Interviewer: The target is a head-to-tail adaptor from Microbacteriaceae.

Target sequence: MPSEEPDLLFNRAEIQEITNREMRDEQADALAVLATSAVRDYCGWRIAKRKVEVLHLTPRRGSRLLFLPTLKLHDITAVTVGGVNVDPDDIDWDHTGVLEVRGRYAWPTRRRSIAVTIDHGHPATPGGIAQAIAASVARGALVPAGGIAAESAVGQSYTYSRTSSGLAAGAMFVRDELERLDPHRLPVSR

Starting minibinder: MTIKEIRELLEKEFNEFKATYFAREFVRFQSRIEEKLGKDLSDEEIKKMVEDFIKELKKKQEENQ

Here is the predicted structure of the unmutated complex.
Amino acid sequence: MPSEEPDLLFNRAEIQEITNREMRDEQADALAVLATSAVRDYCGWRIAKRKVEVLHLTPRRGSRLLFLPTLKLHDITAVTVGGVNVDPDDIDWDHTGVLEVRGRYAWPTRRRSIAVTIDHGHPATPGGIAQAIAASVARGALVPAGGIAAESAVGQSYTYSRTSSGLAAGAMFVRDELERLDPHRLPVSR
Amino acid sequence: MTIKEIRELLEKEFNEFKATYFAREFVRFQSRIEEKLGKDLSDEEIKKMVEDFIKELKKKQEENQ
């Protein structure tokens, strides 16, 4: 069985390194989860680390284009429409995550769901994301639940801030930090 | 003209991350125009549109500095 590792942009050790902070294992894990959630909520996709996964999509009616929720596509190993295989060689694509059927009128209608097996994501989390997280932590906005101040000798307990899970992602980054995230943000579909 | 070719034109002017982002915006825009026209744009028309898109993007960068 493959290992069940947490799906994080930065693991325990990495989050301490990029923020230049030592903290208890529980605090580092909580910050890693919070930072991952905040960035992914803003950007709209997993970003990193590289993974093979199956996506289920419904194309827009009448479109030859299918926009995958990824900006770093390495390979397409399988495509099915209503359970029927489509040869990946019939698809024009690159790492942008936009798929176009060659010589075809359009992707099938909504009643025929599309399943795409892809290898995607950055092998390592981009440095601009590390910089945005580090800056937000330094400003005291992105903190683990319970906060470091709650580590005082009083009661010898650790508490995390009441920061909501992911809903405050935009509030945790200022404009300069968001500008570092923006190149990794999935463009909004219209 | 392929999605890869469009992205490669953008990579001449922008880093890999921005070029990827902008390529997705461009092909969505191209697709909408083709839907309204009821026909595909020629490679020459697409190249001109990409060049104009790059000029607009660079103008916005200068205005934000």

Designer: All structures and binding effects here are computed, and would take experiments to confirm.

Interviewer: The first trial combines F17N, T20N and R24L. Binder F17 rests on the target's H122, P126 and H184, T20 hydrogen-bonds to target H95, and R24 lies against target F67, L71, T96, V98 and P187 while bonding to nearby backbone. Would predicted binding get stronger?

Designer: No, it would weaken sharply, leaving no reliable pose. Leucine cannot make arginine's side-chain hydrogen bonds, a plausible cost, but any of the three mutations could be responsible.

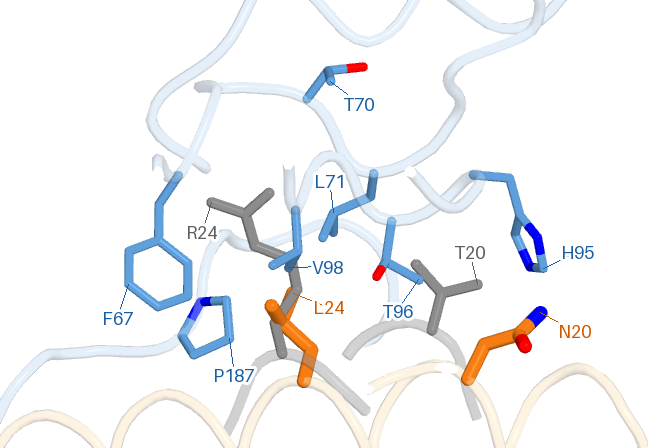
R24L and T20N near target F67, L71, H95 and T96, with old side chains gray, new ones orange and target residues blue. These views use one predicted model apiece and draw its polar contacts as dashes; the discussion ignores those that don't recur across predictions.

Interviewer: If we make F17D and T20A, changing those same contacts but keeping R24, do we lose predicted affinity?

Designer: Yes, it falls steeply, and the binder has no trustworthy placement. Aspartate puts a charge where a ring sat, and alanine lacks threonine's hydroxyl. Either might matter.

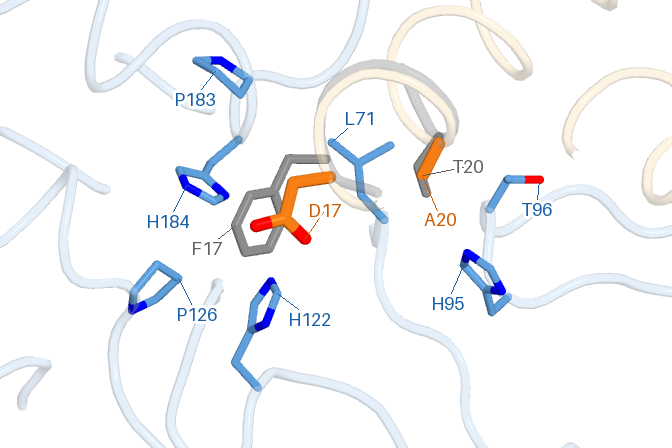
F17D and T20A with target H95, T96, H122, P126 and H184.

Interviewer: Binder R32 hydrogen-bonds to the backbone of target R190. What's the predicted verdict on R32K?

Designer: Indifferent: no real change. Lysine only grazes R190, so that bond seems dispensable. The starting sequence remains the working design.

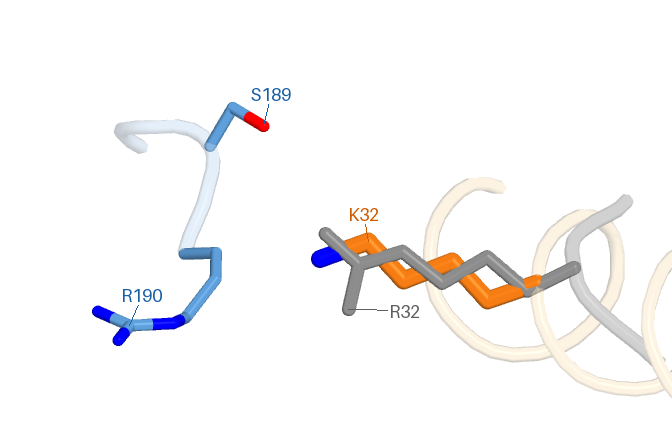
R32K beside target S189 and R190.

Interviewer: If the binder carried F17L alone, replacing the ring against target H122, P126 and H184, would modelled binding strengthen?

Designer: No, it would drop greatly, with no dependable pose. Being hydrophobic is apparently not enough here in this particular design, though the contacts don't show why.

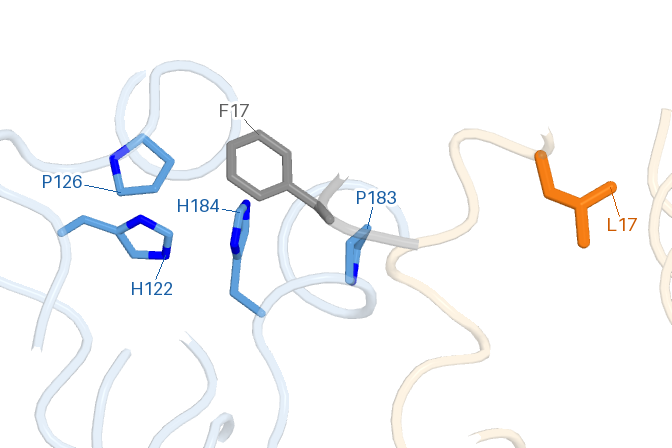
F17L overlaid on the earlier pose, near target H122, P126, P183 and H184.

Interviewer: Binder R7 forms a salt bridge with target D94 and touches H95 and T96. Binder R28 touches target F67 and S189, close to the positive R60. If we make R7F and R28L, do we lose computed affinity?

Designer: No, we gain it, and both mutations enter the working design. F7 leans on target H95, and L28 on target F67 and P187. Leucine probably suits that nonpolar patch and relieves repulsion from R60. Binder E35 also gains a salt bridge to target R61. Neither mutation can take sole credit.

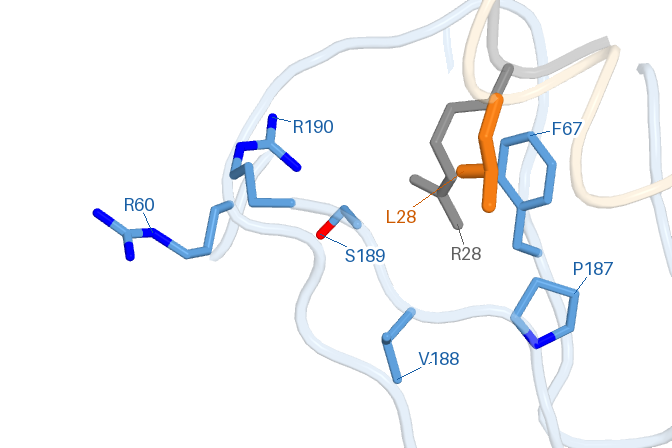
R28L among target R60, F67, P187 and S189.

Interviewer: Binder Y21 sits against target P183, R185 and P187. What's the modelled verdict on Y21F?

Designer: Strongly unfavorable: much weaker binding and no convincing pose. Only a hydroxyl is removed, which suggests it matters, yet tyrosine shows no hydrogen bond to the target that would explain this.

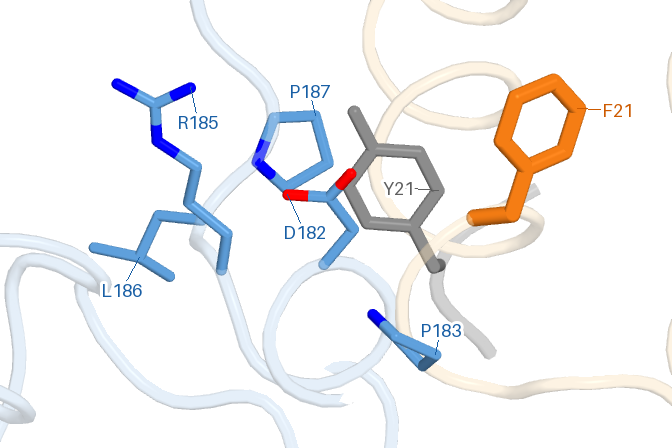
Y21F overlaid on the earlier pose, beside target P183, R185 and P187.

Interviewer: Take F7L, Y21W and R24I. Binder F7 touches target H95, Y21 has those same neighbors, and R24 bonds to the backbone of target L68, T70 and T96. Would predicted binding get stronger?

Designer: No, it would be far weaker, with the placement uncertain. Isoleucine gives up arginine's reach and hydrogen bonds, tryptophan adds bulk, and leucine removes a ring. Their effects can't be separated.

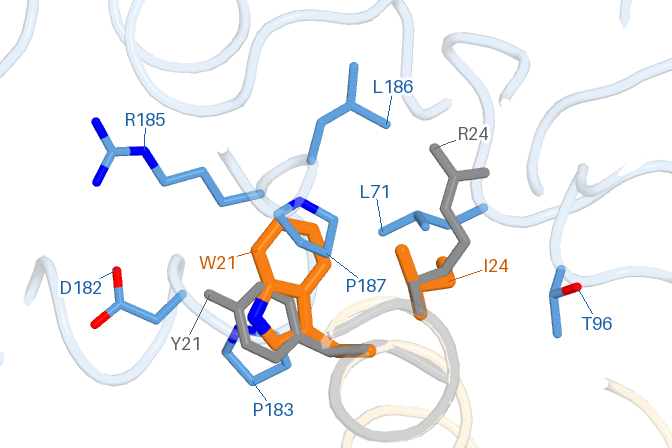
R24I and Y21W overlaid on the earlier pose, near target L71, T96, P183 and P187.

Interviewer: Binder I3, in the first helix, contacts target T96 and V98. If we make I3V, do we lose predicted affinity?

Designer: No, it rises, and V3 joins the working design. Valine keeps both contacts and adds target D94, which binder K4 now also packs against. The shorter branched side chain may let the helix settle closer.

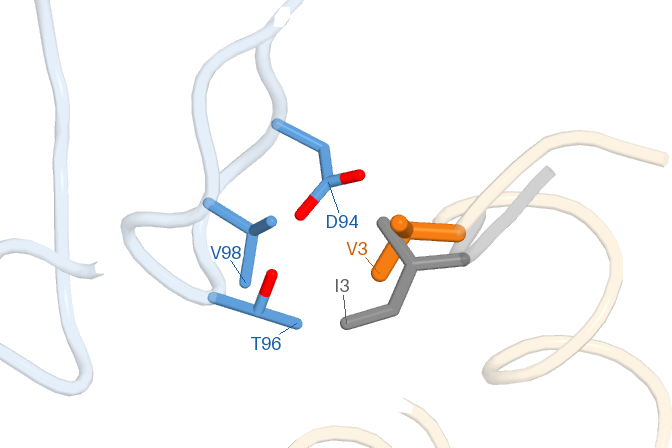
I3V with target D94, T96 and V98.

Interviewer: What's the computed verdict on F17P, Q30I and E56Y? Binder F17 still meets target H122, P126 and H184, Q30 skims target R64, and E56 has no lasting contact.

Designer: Indifferent, so the working design stays. P17 touches target P183 and H184, while I30 and Y56 remain as peripheral as their predecessors. A ring at 17 is evidently not always required. The contacts don't explain why proline, usually awkward in a helix, is tolerated in this combination.

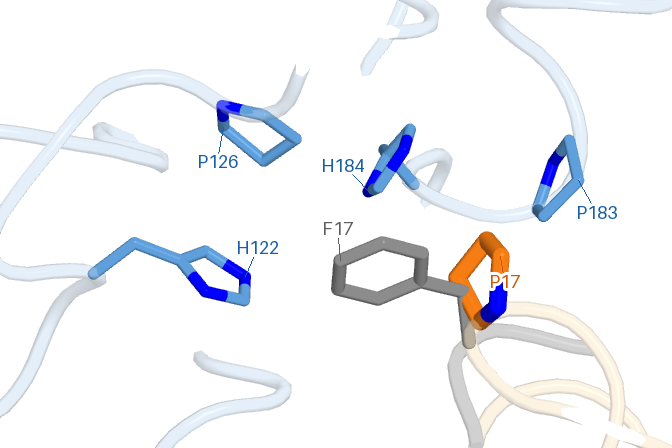
F17P near target H122, P126, P183 and H184.

Interviewer: Binder A23 brushes target T96, E34 forms a salt bridge with target R64, and E35 now only grazes target G62. With A23I, E34K and E35H, would modelled binding strengthen?

Designer: Yes, it would, and all three carry forward. The pose shifts: I23 reaches target V98, K34 pairs with target E100, and H35 stays marginal. Binder V3 gains target W93 and a backbone hydrogen bond to D92. Added hydrophobic packing and a new charge partner could both help, but neither is isolated.

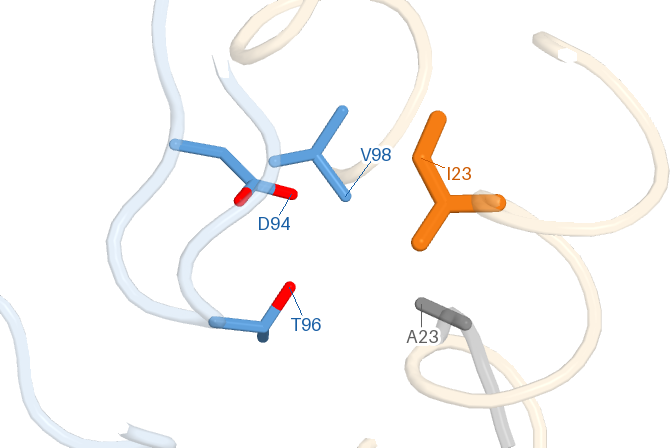
A23I beside target D94, T96 and V98.

Interviewer: Binder F7 now rests on target H95 and T96, and K34 pairs with target E100. If we make F7L and K34R, do we lose predicted affinity?

Designer: Yes, heavily, and no credible pose remains. Arginine keeps the positive charge, so suspicion falls on the lost ring, although arginine's different shape could also be responsible. F7L appears in two much weaker variants, but never alone.

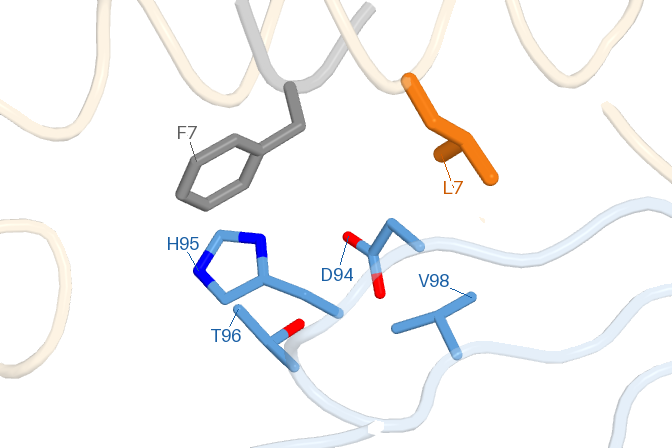
F7L overlaid on the earlier pose, near target D94, H95, T96 and V98.

Interviewer: In this pose, binder R32 sits near the like-charged target R190. What's the predicted verdict on R32D?

Designer: No real change, and it isn't kept. Aspartate finds no stable partner. Since even reversing the charge does little, this position probably contributes little.

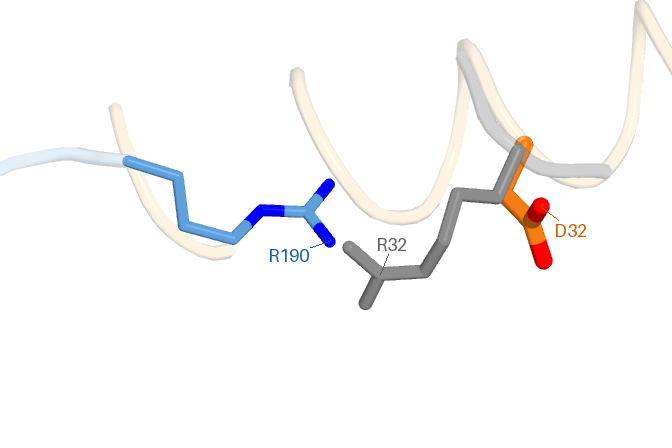
R32D with target R190.

Interviewer: Binder F17 now packs only against target P183, and R32 is still near target R190. With F17L and R32K, would computed binding get stronger?

Designer: No, it would stay about the same, so neither is adopted. L17 just brushes target D182 and P183, and K32 makes no steady contact. F17L is very costly in the starting design, so the current one seems to rely less on that ring.

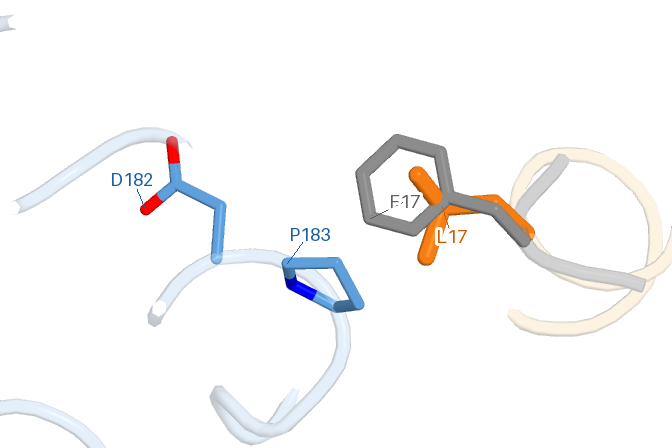
F17L beside target D182 and P183.

Interviewer: Binder H35 hardly touches target G62. If we make H35S, do we lose modelled affinity?

Designer: No, affinity holds, and the working design is unchanged. Serine has no persistent contact, suggesting that histidine itself adds little.

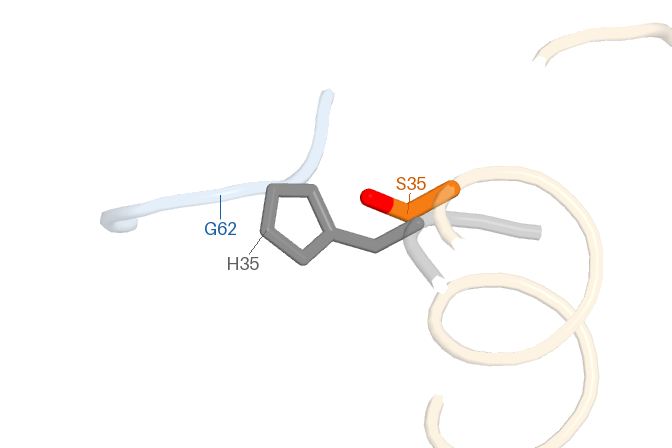
H35S near target G62.

Interviewer: Binder V3 nestles against target D92, W93, D94 and V98, and T20 against target T96 and P187. What's the predicted verdict on V3D with T20S?

Designer: Strongly unfavorable: much weaker binding, in a shifted pose. D3 moves to a salt bridge with target R60 and a hydrogen bond with S63. S20 bonds to target T96, while binder F7 loses target H95 and T96. The acidic D92 and D94 may repel aspartate, though T20S could contribute. New polar bonds need not compensate for lost packing.

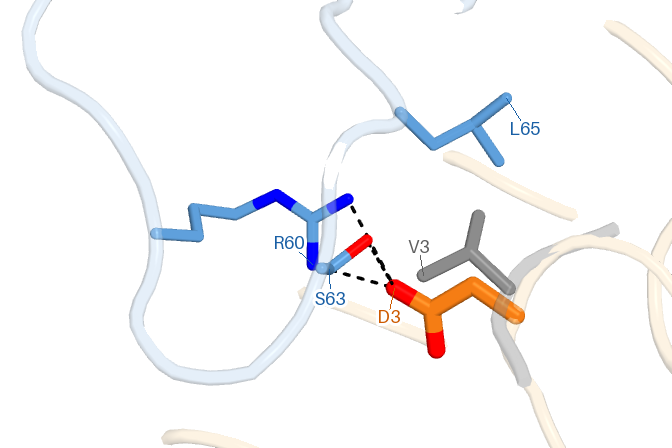
V3D with target R60, S63 and L65, the old binder overlaid on the new pose.

Interviewer: Consider V3A, F17W and S31H. Binder V3 occupies that same site, F17 touches target P183, and S31 skims target G62, S63 and L65. Would predicted binding strengthen?

Designer: No, it would weaken. A3 keeps its backbone bond to target D92 but packs only against W93, and binder I23 loses target V98. W17 stays on target P183, and H31 bonds to the backbone of target G62. Alanine may be too small, though the other mutations confound that reading.

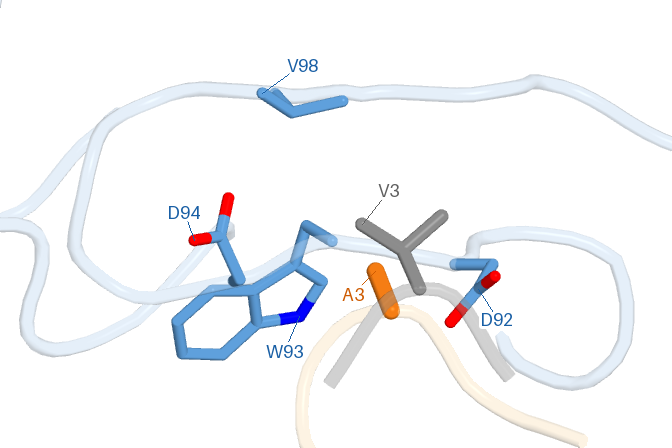
V3A with target D92, W93, D94 and V98.

Interviewer: Which design comes out best?

Designer: The one carrying I3V, R7F, A23I, R28L, E34K and E35H. It has a confidently modelled interface and is predicted to bind far better than the start.

Final sequence: MTVKEIFELLEKEFNEFKATYFIREFVLFQSRIKHKLGKDLSDEEIKKMVEDFIKELKKKQEENQ

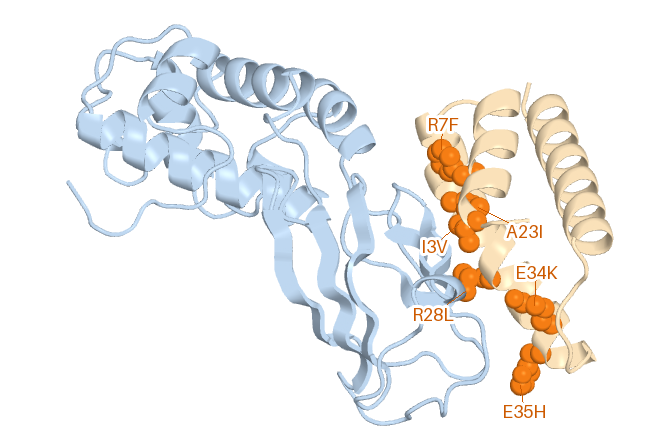
The whole final complex, with the target pale blue, the binder pale orange and side chains that differ from the start as orange spheres.

Interviewer: What does this target want from a binder?

Designer: The predictions favor nonpolar coverage of the target's strand residues L65, F67 and V98, supplied by binder I23, V27 and L28. In the binder's first helix, they favor a small branched hydrophobic residue at 3, against the target's D92 to D94, and phenylalanine at 7, on target H95 and T96.

They also favor keeping binder Y21 against target P187, and lysine at 34 opposite target E100. Binder R24 both packs and hydrogen-bonds at target T96, with T20 alongside. Every variant replacing either is predicted to bind far worse, though always with other mutations present.

Binder positions 32 and 35 look permissive, and 17 depends on the surrounding design. The changes to avoid are losing the hydroxyl at 21 and, less certainly, an acid or alanine at 3, leucine at 7, or a short hydrophobic residue at 24.